The starting design was a 64-residue helical minibinder that lay against its target, a BlaI/MecI/CopY family transcriptional regulator from a Candidatus Jordarchaeia archaeon, using its first and third helices.

Target sequence: MVDKPKVYEFKPHEKDLSTVLGDLESEVMKTVWRLKKASVRAIHEDIRARRPVAFNTVATILDRLYKKKLVERELVREGGIYYVYSPALSRKEFEELVARNVLSGLFESFEEPTIMFLLENLNINNPEVIEEIKRQLKKIKSRGEPSK

Starting binder sequence: SRLKERMKRHLQRFRDGSGNERAREALDEAIRRIDEEEDEEKILEAFASGVQSEIDFLLEKFSQ

Modelled complex:
Amino acid sequence: MVDKPKVYEFKPHEKDLSTVLGDLESEVMKTVWRLKKASVRAIHEDIRARRPVAFNTVATILDRLYKKKLVERELVREGGIYYVYSPALSRKEFEELVARNVLSGLFESFEEPTIMFLLENLNINNPEVIEEIKRQLKKIKSRGEPSK
Amino acid sequence: SRLKERMKRHLQRFRDGSGNERAREALDEAIRRIDEEEDEEKILEAFASGVQSEIDFLLEKFSQ
């Protein structure tokens, strides 16, 4: 399994630079979701129609999103050598990833009843997301539980 | 209690990582509620509201 999807740990942190790049970073990610598959130039042209942005800035952000496993890229050798980017996760899969990363940080610190209470009291509108998180919690707790 | 301190530690970690004033205010409010409550169910509800705020903030960053 060479290309198995890896669990992405997404932990945006406080910093002025992170906040500024977060706004443009989210614009780039939304553009990739909208275009589905696009070169850096195509993405840059799409965003530039709505706000000023440098080409190299878009290229740098796409490289960051790739390293975070939020986009995929394919090397194209037709008419030159360049990357074409596409989403690694759907919008719905991204929402699940965010919720899962926040909650997974709690699994080691709290017992299963506390986590289950939390899951029942969160307003996560997608029951498939909640069921997947419950499944992961039971997998983790049953692996470490001394049944008796 | 130890449960309260553990809950507050996690919310503080979220708060320290947030660059958004509105998110920090919501997390500070959840922490304050945990401190003030003695009923375990209400403590858990306050904790859940803090965790919800963190999820909402992160998702808002990438919506629209």

Binder helix 1 gathered around target S109 and F110 and reached V102. Helix 3 ran along a largely hydrophobic surface, from target F117, past L118, L106, V102 and V98, to F94 and S26. All structures and outcomes here were computed rather than measured, so real binding may differ. Each mutant was built on and compared with the baseline, the best design up to that point. Substitutions always refer to the binder.

The first mutant, F47→D, replaced a helix 3 ring that rested against target L106, F110 and L118. It underperformed the baseline badly in silico and could not be placed reliably on the target. A short, charged aspartate probably left this hydrophobic patch unfilled and would be costly to bury there.

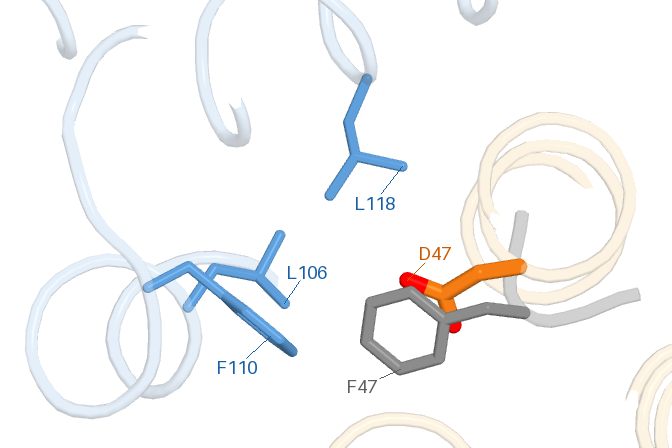
F47→D beside target L106, F110 and L118, with the old side chain in gray, the new one in orange and target residues in blue. In every panel, a dashed line is a polar contact in that particular model; a bond that most other predictions lack is treated as absent in the text.

M7→R + L44→I changed a helix 1 methionine touching target F110 and a helix 3 leucine touching F117. Predicted binding was far weaker, and no dependable pose emerged. Putting a charge against F110 seemed more disruptive than exchanging leucine for its isomer, although the pair was not separated.

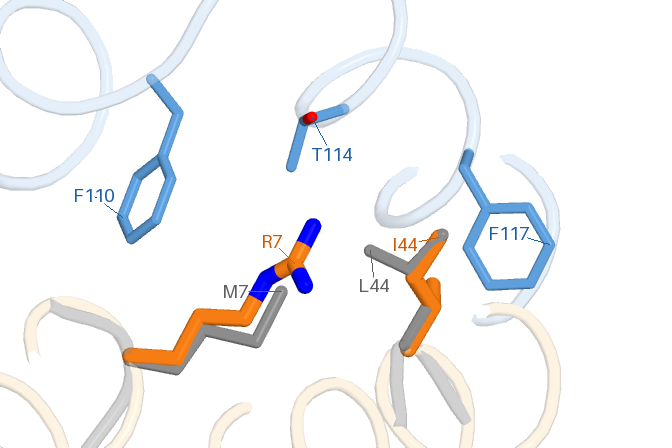
M7→R + L44→I, overlaid on the baseline pose, with target F110, T114 and F117.

In E41→Y + V51→L, the original glutamate lay against target F117 and the valine sat among L106, L118 and L122. This mutant underperformed in silico. Y41 still met F117, though binder E45 no longer did, and L51 kept L118 but traded L106 and L122 for V102. Leucine may have been too long for the valine's niche, but the tyrosine could also have contributed.

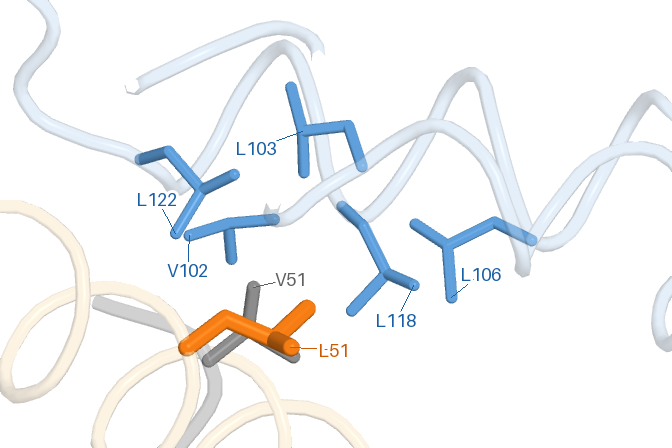
V51→L among target V102, L103, L106, L118 and L122.

L3→I + R6→T altered two helix 1 residues touching target F110, of which R6 also lay against S109 and hydrogen-bonded to its backbone. Predicted binding was essentially unchanged. Both new side chains reached F110, and the lost S109 contacts had apparently added little.

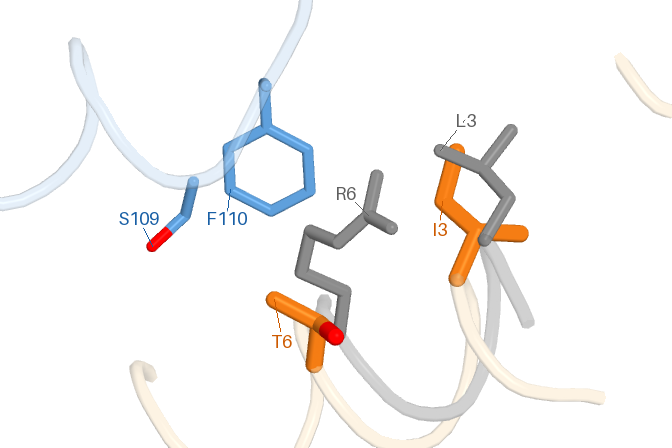
L3→I + R6→T next to target S109 and F110.

S18→Y + V51→Q combined a change at a binder loop serine, which had no stable target contact, with another at the valine among target L106, L118 and L122. The mutant was predicted to bind much more weakly. Y18 also stayed clear of the target, Q51 retained only L118, and binder H10 lost its hold on S109. New polar contacts from binder K61 and F62 did not compensate. A polar amide in a leucine-lined niche was the likelier cause.

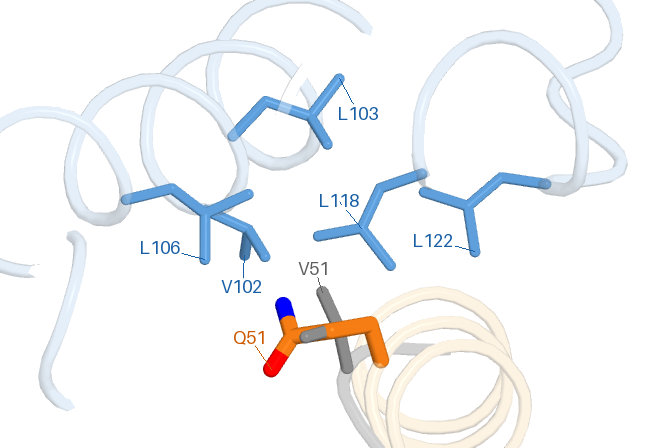
V51→Q with target V102, L103, L106, L118 and L122.

E41→I + F47→D replaced the glutamate beside target F117 and the ring against L106, F110 and L118. It fell far below the baseline in silico, with no trustworthy binding mode. F47→D had done the same alone, so it was enough to explain the result, and little could be learned about I41.

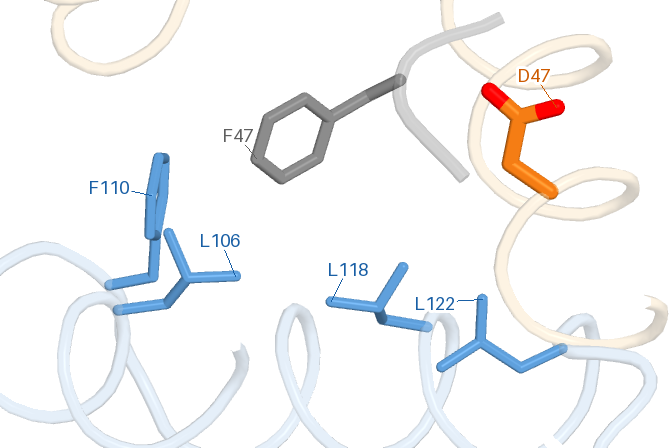
F47→D, overlaid on the baseline pose, with target L106, F110, L118 and L122.

Further along helix 3, E54→R + L58→Q changed the residues lying against target V102 and V98, respectively. This pair outperformed the baseline in silico and was carried forward. R54 and Q58 kept the same partners, and the backbone of binder F62 gained a hydrogen bond to target R91. That bond had also appeared in both underperforming V51 mutants, so the contacts did not readily explain the gain.

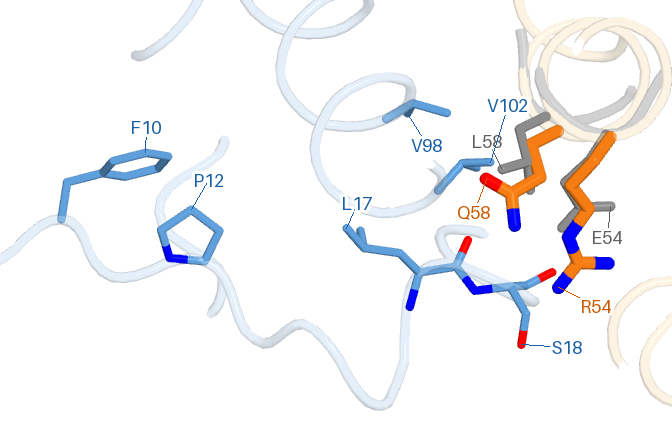
E54→R + L58→Q with target F10, P12, L17, S18, V98 and V102.

S63→R changed a residue just beyond helix 3 that only grazed target K30. The mutant was predicted to bind more tightly and became the baseline. R63 formed a salt bridge with target E95, and binder K61 gained one with D23. The gain belonged to this single substitution, plausibly because arginine offered an acidic neighbor the reach and charge that serine lacked.

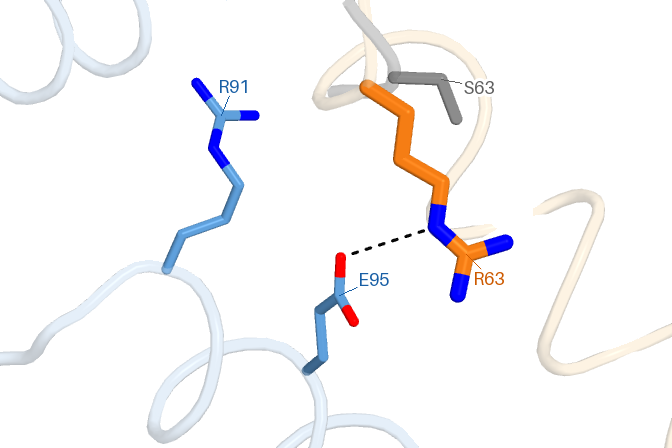
S63→R near target R91 and E95.

F14→W + Q58→K replaced a helix 1 ring on target V102 and the glutamine on V98. Predicted binding tightened again, and both substitutions were kept. The larger W14 covered L106 as well as V102, while K58 lay along V98 and V102 and formed a salt bridge with target D16. Lysine seemed well suited to this spot, with a hydrocarbon stem for the valines and a charged tip for the aspartate, but either substitution could have supplied the gain.

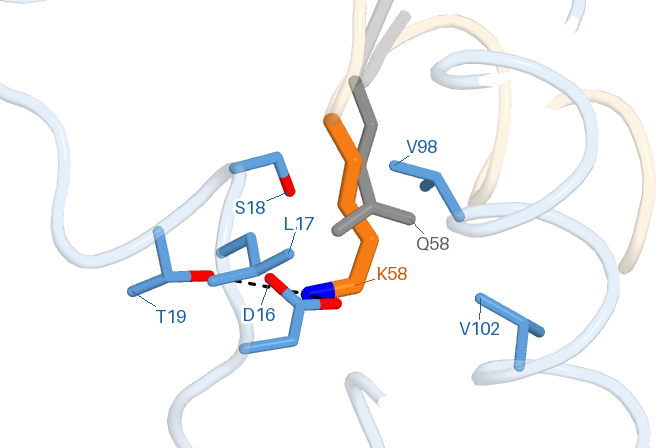
Q58→K with target D16, L17, S18, T19, V98 and V102.

L44→F + K58→Y put aromatic rings in place of the leucine on target F117 and the lysine spanning D16, V98 and V102. The mutant underperformed in silico. F44 added T114 to its F117 contact, whereas Y58 left all the lysine's partners for L17. Binder R54 took over the salt bridge to D16, and V51 lost L106. Since a bridge to D16 survived, the lost packing may have mattered as well as the charge.

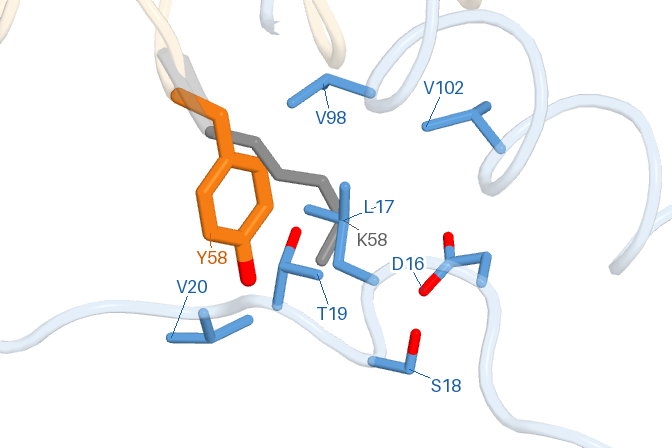
K58→Y with target D16, L17, S18, T19, V20, V98 and V102.

L3→S + R6→S shortened two side chains on target F110, including the arginine bonded to the S109 backbone. The result was about level with the baseline in silico. S3 only brushed F110, while S6 kept that contact without the hydrogen bond. This end of helix 1 again appeared to contribute little.

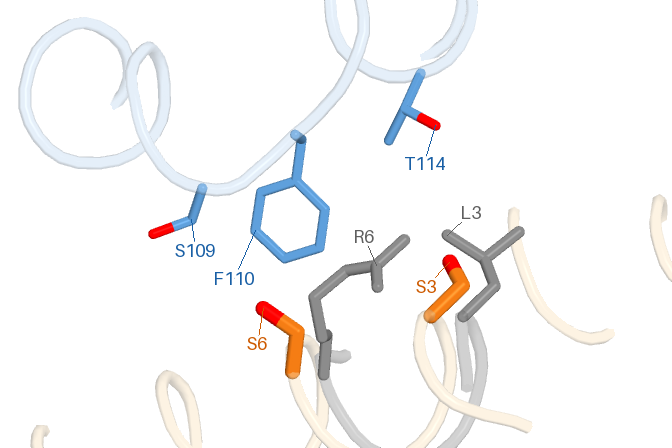
L3→S + R6→S beside target S109, F110 and T114.

K58→P + R63→N replaced the residues that formed salt bridges with target D16 and E95. Predicted binding weakened, and the binder shifted on the target. P58 touched F94 and V98, N63 had no lasting partner, binder L59 lost E95 and V98, and K61 lost its bond to the L21 backbone. Removing both bridges probably hurt, and proline, which cannot donate a backbone hydrogen bond, may have distorted helix 3.

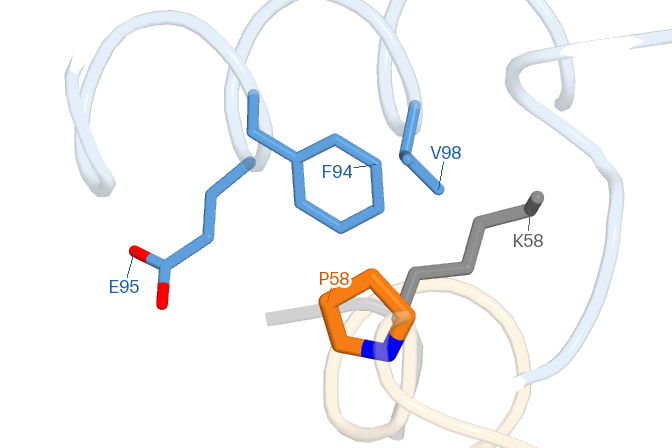
K58→P with target F94, E95 and V98, the baseline binder overlaid on the mutant's pose.

L44→V trimmed the leucine resting on target F117. It made no appreciable difference to predicted binding, and the baseline stood. V44 touched F117 and L118, and binder A48 reached N121, while E45 lost F117 and Q52 lost L122. Tolerance of a β-branched residue here added to the suspicion that M7→R had caused the earlier large drop with L44→I.

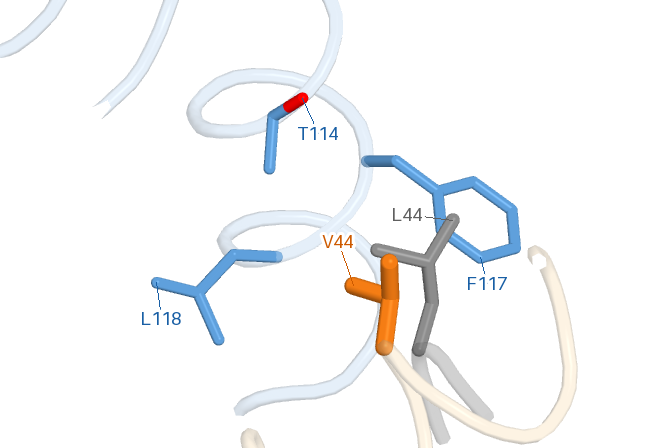
L44→V next to target T114, F117 and L118.

E45→Q removed the charge from another helix 3 residue against target F117. The mutant performed much like the baseline in silico. Q45 kept the contact, suggesting that it did not depend on the negative charge.

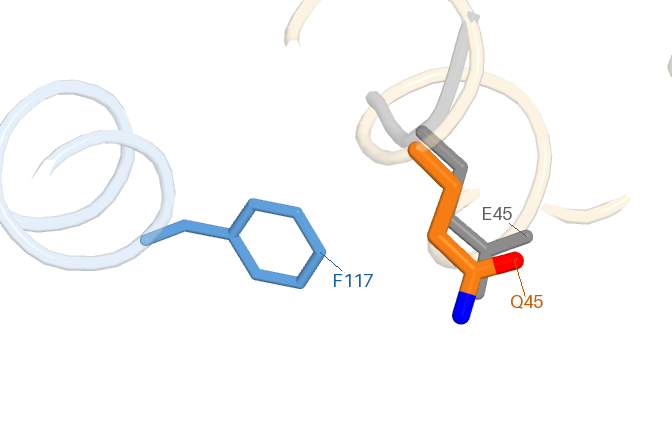
E45→Q beside target F117.

R6→L + K58→H changed the arginine on target S109 and F110 and the lysine on D16, V98 and V102. This combination was predicted to bind more weakly. L6 kept F110, H58 kept only V98, and binder L44 picked up T114. Position 6 had already lost its hydrogen bond without penalty, which pointed to the shorter, mostly neutral histidine and its failure to reach D16 and V102.

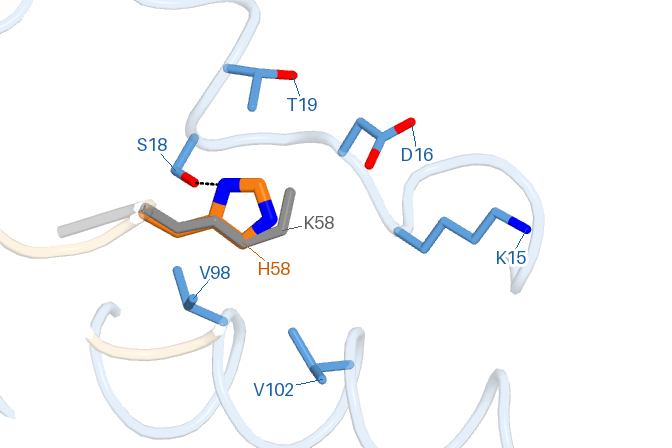
K58→H with target K15, D16, S18, T19, V98 and V102.

K58→T + K61→Y replaced that same lysine along with K61, which lay against target S26 and made hydrogen bonds to the L21 backbone and, through its own backbone, to K30. The mutant underperformed the baseline in silico. T58 touched V98 and F10 but neither D16 nor V102. Y61 lay against D23 and S26, with a backbone bond to S26 in place of the earlier bonds. The result fitted a preference for lysine at 58, though Y61 may have shared the cost.

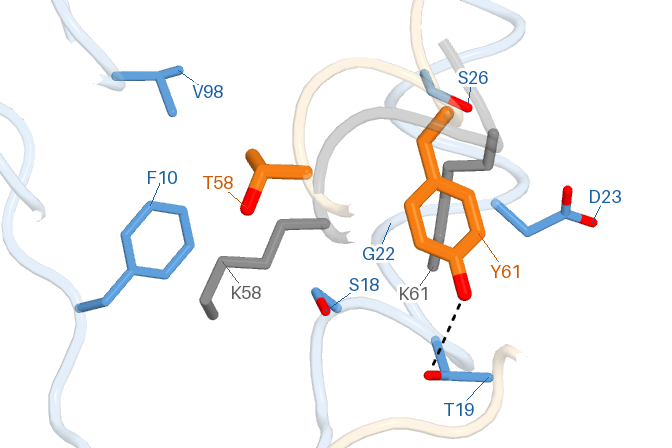
K58→T + K61→Y with target F10, S18, T19, G22, D23, S26 and V98.

I55→E + K61→S altered the isoleucine seated on target A99 and V102 and the lysine contacting L21, S26 and K30. Predicted binding dropped sharply, leaving the binder's position uncertain. A carboxylate against the hydrophobic track was a likely cause, although the loss of the lysine's contacts could not be excluded.

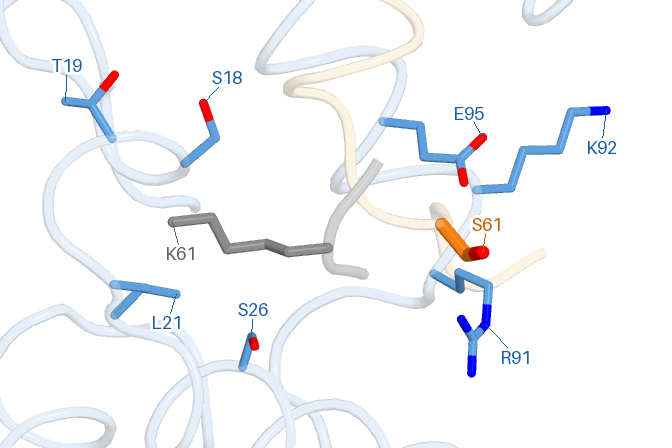
K61→S, overlaid on the baseline pose, with target S18, T19, L21, S26, R91, K92 and E95.

R6→K + L44→F revisited the arginine on target S109 and F110 and the leucine on F117. It neither outperformed nor underperformed the baseline in silico and was not kept. K6 preserved the arginine's contacts and F44 added T114, while binder E41 lost F117 and F47 lost L106. The apparent tolerance of F44 suggested that K58→Y had been the costly half of the earlier pairing.

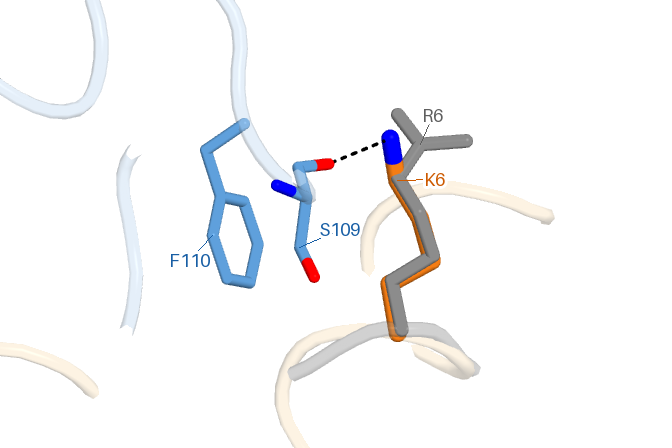
R6→K next to target S109 and F110.

The best design overall carried F14→W + E54→R + K at position 58 (originally leucine) + S63→R. It was predicted to bind far more tightly than the starting design, with a confidently modelled interface.

Final binder sequence: SRLKERMKRHLQRWRDGSGNERAREALDEAIRRIDEEEDEEKILEAFASGVQSRIDFKLEKFRQ

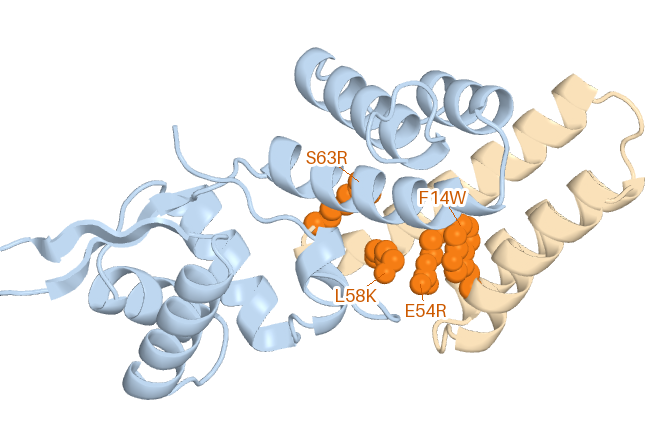
The whole final complex, with the target in pale blue, the binder in pale orange and the side chains that differ from the start as orange spheres.

Taken together, the predictions favored a hydrophobic center with positive charges toward the binder's C-terminus. The center rested on an aromatic F47 against target L106, F110 and L118, a compact V51 among L106, L118 and L122, and nonpolar I55 and M7 against A99/V102 and F110, respectively. W14 extended the coverage of V102 and L106. Of these, only position 47 was tested alone. Binder H10, Q52, L59 and F62 also lined the interface but were never varied.

Toward the C-terminus, the predictions favored long, basic side chains. Arginine at 63, facing target E95, was the one gain isolated to a single substitution. Lysine at 58, crossing V98 and V102 to D16, had indirect support, since every mutant that replaced it underperformed in silico. R54 and K61 belonged to the best design, but their separate contributions remained unresolved. Positions 3, 6, 44 and 45 accepted several changes without predicted benefit. The changes to avoid, on this computed evidence, were aspartate at 47 and, less certainly, charge at 7 or 55, a larger or polar residue at 51, and proline or other replacements for the lysine at 58.